Interviewer: The target is an acyl carrier protein from Alphaproteobacteria, and the binder is a nanobody, numbered sequentially along its chain.

Target: MSTPHKRAMEAVLEAADLDIKVALEERGITDKHSEEADDTILDVAILHAWRIFVRINEAQGLTVDPGLFVDLASELAEDMAEDREQ

Starting design: QVQLQESGGGLVQAGGSLRLSCAASGSNYIFRITGWYRQAPGKQRELVAAIAGPALIVYANSVKGRFTISRDNAANTVYLQMNSLKPEDTAVYYCNVRIVRRGGPLQEYWGQGTQVTVSS

The predicted pose of the binder on its target:
Amino acid sequence: MSTPHKRAMEAVLEAADLDIKVALEERGITDKHSEEADDTILDVAILHAWRIFVRINEAQGLTVDPGLFVDLASELAEDMAEDREQ
Amino acid sequence: QVQLQESGGGLVQAGGSLRLSCAASGSNYIFRITGWYRQAPGKQRELVAAIAGPALIVYANSVKGRFTISRDNAANTVYLQMNSLKPEDTAVYYCNVRIVRRGGPLQEYWGQGTQVTVSS
């Protein structure tokens, strides 16, 4: 098992799978390895990550900390960029 | 390299308004998170508002309903409209940009800061 943020990235991408497919279709993107596809996948993933972040914090009775989210989202985006290079 | 220039700070009475601008010079972005942070004397720098990608905007609880972040992509500029200002909003406000490019590491850039002072 890899690092905690890589596991979080995988969970977000699984949760976002349908929305990613819909967004690619709506934008007319057929090459899943294009930069346009990468941008689209990341856009959708960040929205799902936010939804998950809010849900977890609310379930734990915690105040949602947007600064912490921005830091986590930055790590998610970096991990996606590195993975797609390979 | 990206350079960020904040403007629009100053002295304002409580209840007043200011609009901060952050103009970015430089390169084409594939993806970015753009935000405003602030730091008051004796406190840690905290996020005020951020735009993540095309659709997501987040705010600190202390500014919700009073501040609005927006972006003009043609002008390569991000704005923070600050209404109903309180003395507690007194701080140096910093623009921050985080950029991710294909295969590259996260790159982070900070502006020089602009002072906002809200008098009672």
């Amino acid at each position: 098992m890899s690092t905690p943020h890589k596991r979080a990235m995988e969970a977000v991408l699984e949760a976002a799978d349908l929305d990613i497919k819909v967004a690619l279709e709506e934008r007319g993107i057929t090459d899943k390895h294009s930069e346009e596809a990468d941008d689209t996948i990341l856009d959708v993933a960040i929205l799902h990550a936010w939804r998950i972040f809010v849900r977890i914090n609310e379930a734990q009775g915690l105040t949602v900390d947007p600064g912490l989210f921005v830091d986590l989202a930055s790590e998610l985006a970096e991990d996606m960029a590195e993975d797609r290079e390979q | 390299q990206v350079q960020l220039q904040e403007s629009g700070g100053g002295l304002v009475q409580a209840g007043g308004s200011l609009r901060l601008s952050c103009a970015a010079s430089g390169s084409n972005y594939i993806f970015r998170i753009t935000g405003w942070y602030r730091q008051a004397p004796g406190k840690q720098r905290e996020l005020v508002a951020a735009i993540a990608g095309p659709a997501l905007i987040v705010y600190a609880n202390s500014v919700k309903g009073r501040f609005t972040i927006s972006r003009d992509n043609a002008a390569n500029t991000v704005y923070l409209q600050m209404n109903s200002l309180k003395p507690e909003d007194t701080a140096v406000y910093y623009c921050n940009v985080r950029i991710v490019r294909r295969g590259g590491p996260l790159q982070e850039y900070w502006g020089q800061g602009t002072q906002v002072t809200v008098s009672s």

How does the design sit?

Designer: Nothing here has been made or tested; structures and binding outcomes alike are computed. The binder lies across a mostly helical surface. Its CDR1 residues F31 and I33 cover target L42, I46, A73 and A77. Its CDR2 residues L56 and V58, with framework L47, rest against target W50, P66, G67 and F69. In CDR3, R98 and R102 form salt bridges with target D71 and D38.

Interviewer: Take this design as the baseline. If only predicted gains in binding count, does Y59T with L106R qualify?

Designer: It doesn't; predicted binding is flat. Binder position 59, in CDR2, only grazes target P66 with either side chain. In CDR3, L106 lies against target S74 and E78 and makes a backbone hydrogen bond to E78. Arginine keeps the S74 contact but holds E78 by a salt bridge instead, perhaps an even trade. The baseline stays.

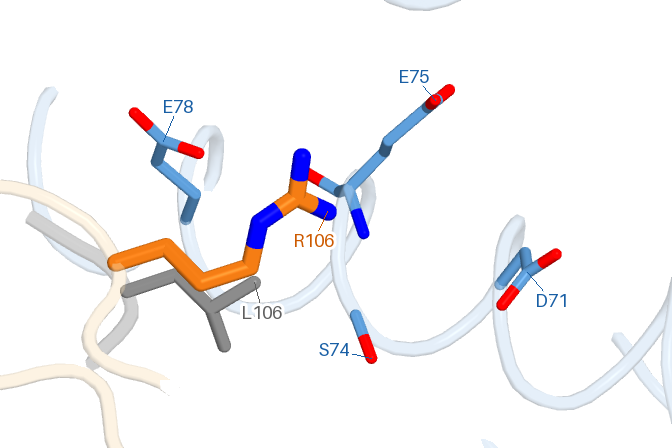
L106R near target D71, S74, E75 and E78, with the old side chain gray, the new one orange and target residues blue. Only one of the repeated predictions is pictured each time, with dashes for its possible hydrogen bonds; the text follows the consensus of the predictions, so the two can differ.

Interviewer: Do I33M, P54S and R102E give the target a stronger predicted partner?

Designer: No, a roughly equivalent one, so the baseline stays. Binder M33 shifts from target A73 to V70, and S54 in CDR2 hydrogen-bonds to target D43, which proline simply leans on. Reversing the charge at binder 102 gives up the bonds to target D38 and H33, but turns an unfavorable approach to target R84 into a salt bridge. Gains and losses may cancel.

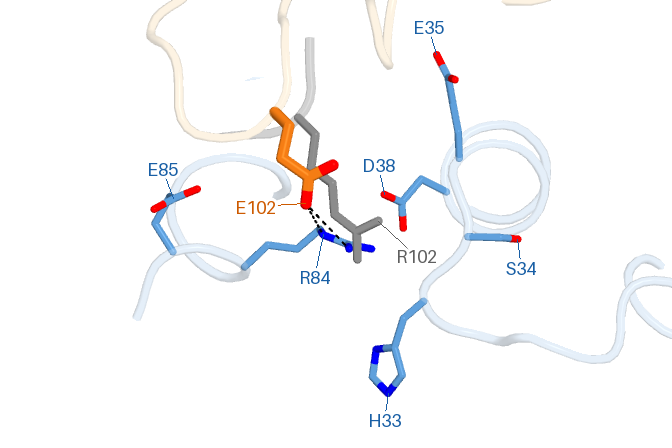
R102E with target H33, D38 and R84.

Interviewer: With A52L and R101S, is modelled binding tightened or loosened?

Designer: Tightened, by the look of it. In the binder's CDR2, A52 hardly reaches target I46, whereas leucine settles against I46, F69 and V70. Position 101 in CDR3 just brushes target A81 before and after. Covering that hydrophobic patch is the likelier explanation, though the mutations arrive together. Both enter the baseline.

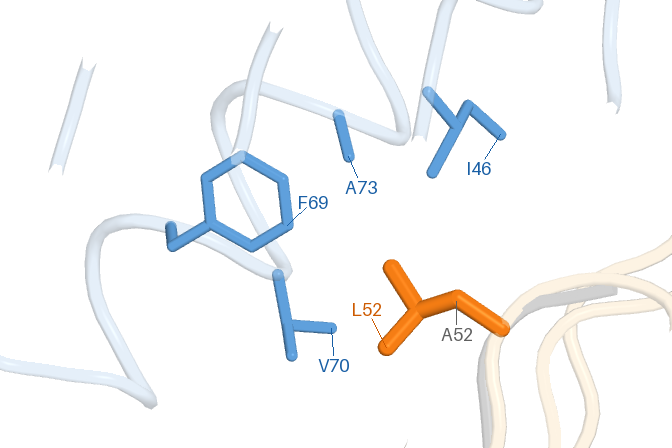
A52L with target I46, F69, V70 and A73.

Interviewer: Assess whether A50I, L52F and Y59G damage binding.

Designer: They do; predicted binding suffers badly. Binder I50, in CDR2, firms up alanine's faint contact with target V70, and F52 adds target A73 to leucine's partners. But G59 no longer reaches target P66, and binder L47 loses target G67. The extra bulk may crowd the interface, or glycine may make the binder's strand too flexible. None is kept.

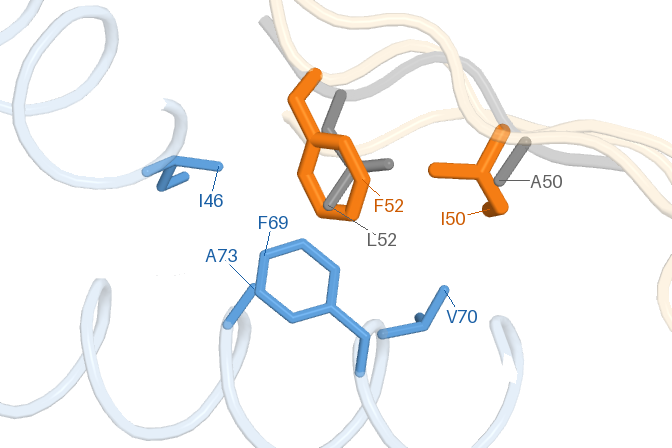
L52F and A50I with target I46, F69, V70 and A73.

Interviewer: How does the variant with L52W, R98V and G103N fare against the baseline?

Designer: It fares far worse in prediction, and has no reliable placement on the target, so its contacts are unknown. It replaces the binder's leucine on the hydrophobic patch, the arginine bonded to target D71 and S74, and the CDR3 glycine whose backbone bonds to target A81. Any of these could matter, and the variant is dropped.

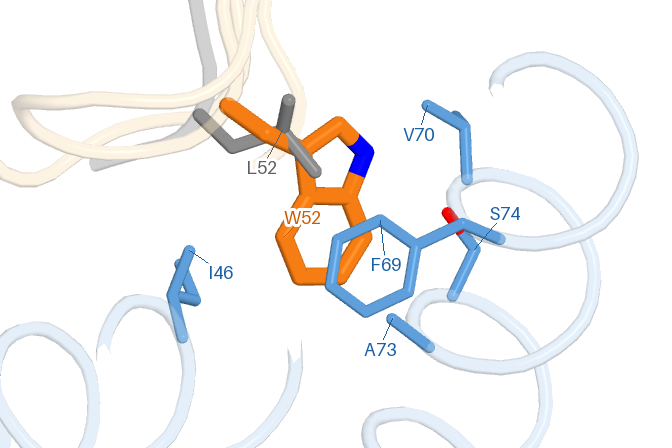
L52W with target I46, F69, V70, A73 and S74.

Interviewer: Do F31M, L52Y and V100T qualify as a predicted gain?

Designer: They don't; predicted binding falls sharply. Binder M31 loses phenylalanine's hold on target L42. Y52 keeps target I46 and reaches A73, but leaves F69 and V70. In CDR3, the more polar T100 only skims target A77, where valine sits firmly. Thinner hydrophobic coverage is a plausible cause, and the baseline stands.

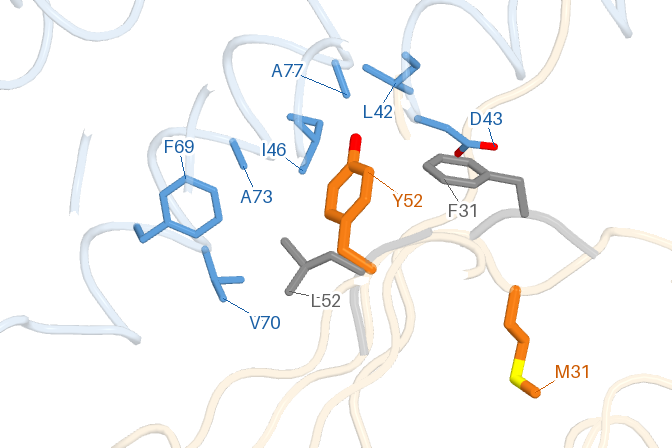
L52Y and F31M with target L42, I46, F69, V70 and A73.

Interviewer: Would L52W with G103M make a stronger partner?

Designer: No, a weaker one is predicted. Binder W52 lies against target I46, A73, S74 and A77, away from F69 and V70. M103 touches target E85 in place of glycine's backbone bond to A81. Every aromatic at binder 52 comes in a losing variant, suggesting that leucine fits better, but other mutations always accompany them. L52 and G103 stay.

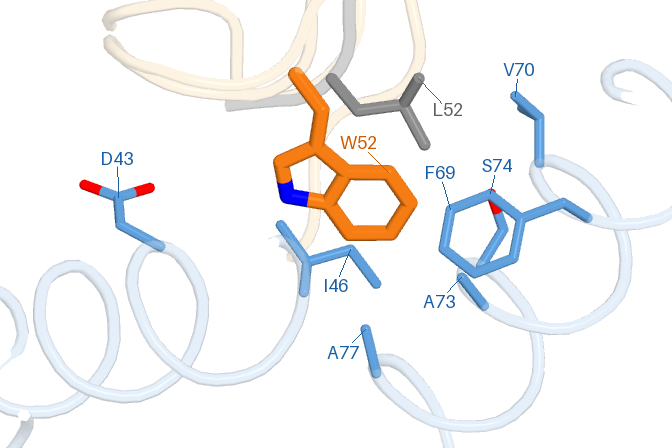
L52W with target I46, F69, V70, A73, S74 and A77.

Interviewer: Do F31Y and L56G tighten or loosen modelled binding?

Designer: They appear to loosen it. Binder Y31 extends beyond target L42 to D38, A77, M80 and A81. But G56 gives up leucine's contacts with target L47, W50 and F69, merely grazing D43 and I46. Binder L52 also loses target F69 and V70, and binder G103 its bond to A81. New contacts around target F69 and V70 from the binder's L47, V58 and R98 seemingly fail to compensate. Neither mutation is kept.

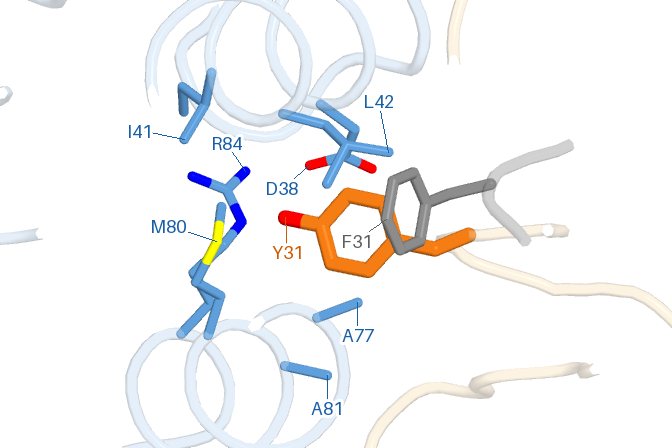
F31Y with target D38, L42, A77, M80 and A81, the old binder laid onto the new pose.

Interviewer: Assess whether V58W with G103Y damages binding.

Designer: It does; predicted binding suffers heavily, and the model finds no convincing arrangement. In the baseline, binder V58 nestles against target W50 and P66, while G103 brings its backbone up to target A81. Large rings might obstruct either close approach, but this variant can't separate them. It is discarded.

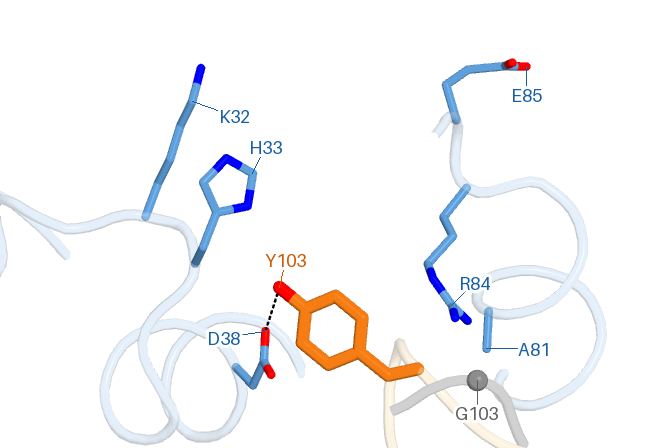
G103Y with target H33, D38, A81, R84 and E85.

Interviewer: How does R102P with G103I fare?

Designer: It fares worse in prediction. Binder R102 hydrogen-bonds to the backbone of the target's loop residues H33 and S34 and pairs with D38. Proline can do neither, and only brushes target E35, R84 and E85. I103 grazes E85 and lacks glycine's bond to A81. Losing these polar anchors without replacement probably costs binding, so the baseline holds.

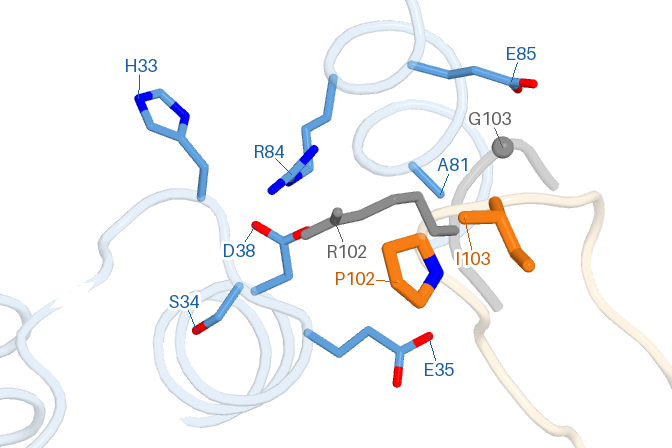
R102P and G103I with target H33, S34, D38, A81 and E85.

Interviewer: Does V58I count as an improvement?

Designer: It doesn't; predicted binding is about level. The binder's isoleucine meets target W50 and P66 just as valine does, and binder L47 picks up target V70. One extra carbon seems tolerated without a clear benefit, so valine stays.

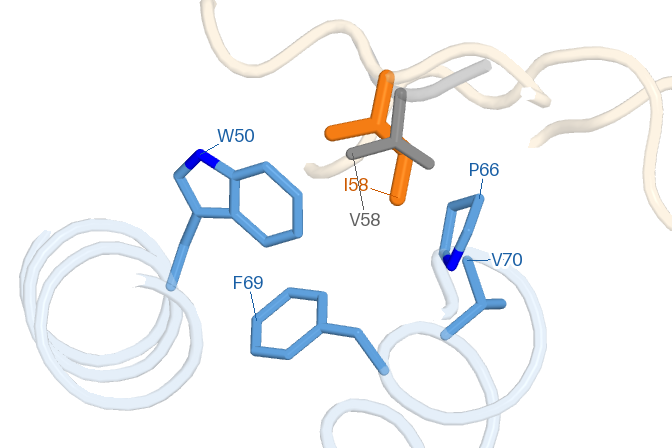
V58I with target W50, P66, F69 and V70.

Interviewer: Do P54R, A55E and G104W give the target a stronger partner?

Designer: Yes, a stronger one is predicted. Binder R54 keeps proline's contact with target D43 and adds a salt bridge and a backbone hydrogen bond to it, despite approaching the like-charged target R27. Next door, E55 reaches target L47, where alanine has no steady contact. In CDR3, W104 has no lasting partner, while glycine skims target A81 and E82, and binder G103 loses its bond to A81. The charge pairing may drive the gain, but it isn't isolated. All three join the baseline.

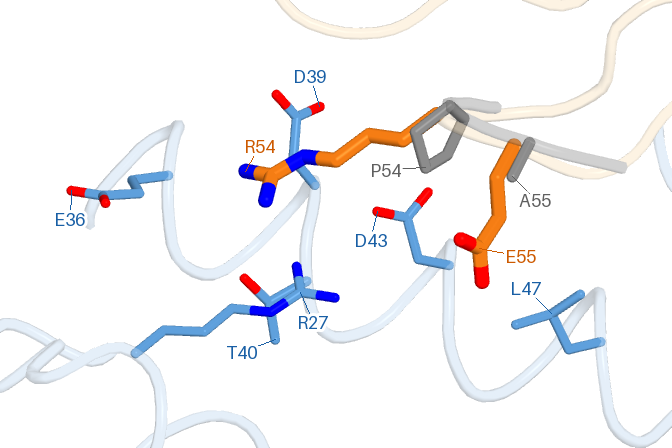
P54R and A55E with target R27, D39, D43 and L47.

Interviewer: With Y59L, is modelled binding tightened or loosened?

Designer: Seemingly neither. The binder's leucine, like its tyrosine, makes only glancing contact with target P66. This side chain probably contributes little to the interface, and Y59 remains.

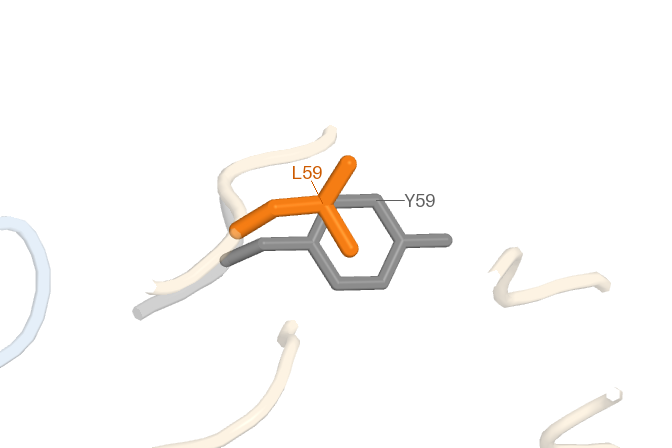
Y59L, with no target residue close enough to be drawn.

Interviewer: Assess whether V58W alone damages binding.

Designer: It does; predicted binding suffers severely. Binder W58 keeps target P66 but loses W50. Binder L56 also parts from target F69, and binder L47 from G67, although binder I33 gains target A73. Since isoleucine is tolerated here, the likely problem is an oversized ring displacing its neighbors. V58 stays.

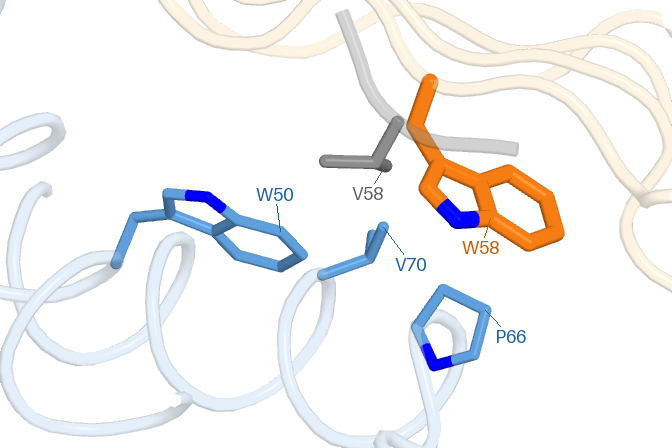
V58W with target W50, P66 and V70.

Interviewer: How does the E108I variant fare?

Designer: It fares better in prediction and becomes the baseline. Neither side chain at this binder CDR3 position has a steady target contact, so contacts don't explain the gain. Removing a negative charge might help against so acidic a target, but that is conjecture.

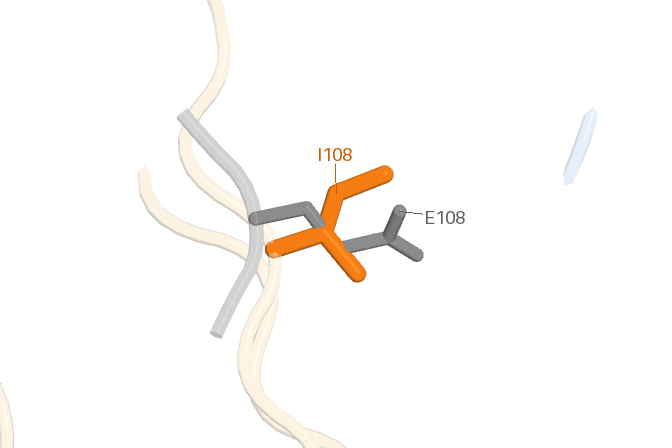
E108I, with no target residue close enough to be drawn.

Interviewer: Does G53H qualify as a gain?

Designer: It doesn't; predicted binding drops steeply. In the binder's CDR2, G53 just grazes target D43. Histidine hydrogen-bonds to target D39 and leans on L42, and binder I33 and R54 gain contacts too. However, binder I30 in CDR1 loses target E35, D38 and L42, and binder E55 ends up near the like-charged target D43. The added side chain may force the loops to shift, so glycine stays.

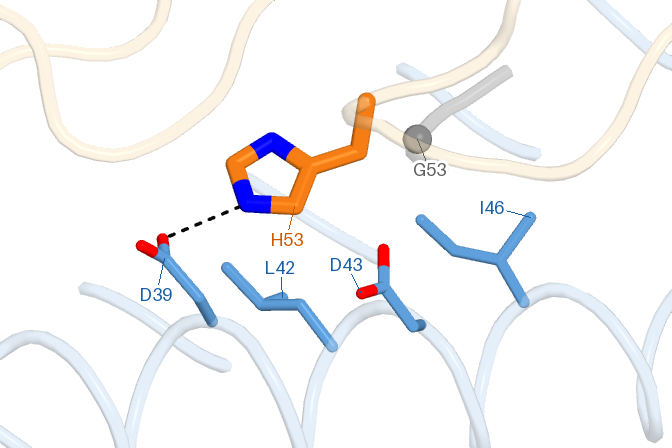
G53H with target D39, L42, D43 and I46.

Interviewer: Which design is best overall?

Designer: The one carrying A52L, P54R, A55E, R101S, G104W and E108I. Its predicted binding is far better than the starting design's, and its interface is modelled with confidence.

Final design: QVQLQESGGGLVQAGGSLRLSCAASGSNYIFRITGWYRQAPGKQRELVAAILGRELIVYANSVKGRFTISRDNAANTVYLQMNSLKPEDTAVYYCNVRIVSRGWPLQIYWGQGTQVTVSS

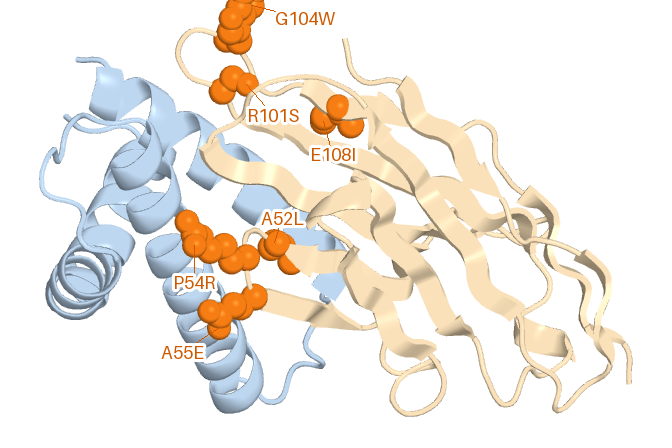
The whole final complex, with the target pale blue, the binder pale orange and side chains that differ from the start as orange spheres.

Interviewer: What does this target want from a binder?

Designer: The predictions favor a hydrophobic center of moderately sized side chains. Binder L52 and L56 cover the patch around target I46 and F69, with valine or isoleucine at 58 against target W50 and P66. Binder I30 and F31 cover target L42, and V100 meets target A77.

Around that center, they favor arginines facing the target's acids. In the final model, binder R54 pairs with target D39 while bonding through backbone to D43, R98 pairs with D71, and R102 with D38, although a variant with glutamate at 102 holds level. Isoleucine is preferred to glutamate at binder 108, while 59 seems permissive.

The clearest things to avoid in the binder are tryptophan at 58 and histidine in place of G53. Less certainly, since those mutations never come alone, the predictions disfavor aromatics at 52, stripping the side chain from 56 and replacing G103.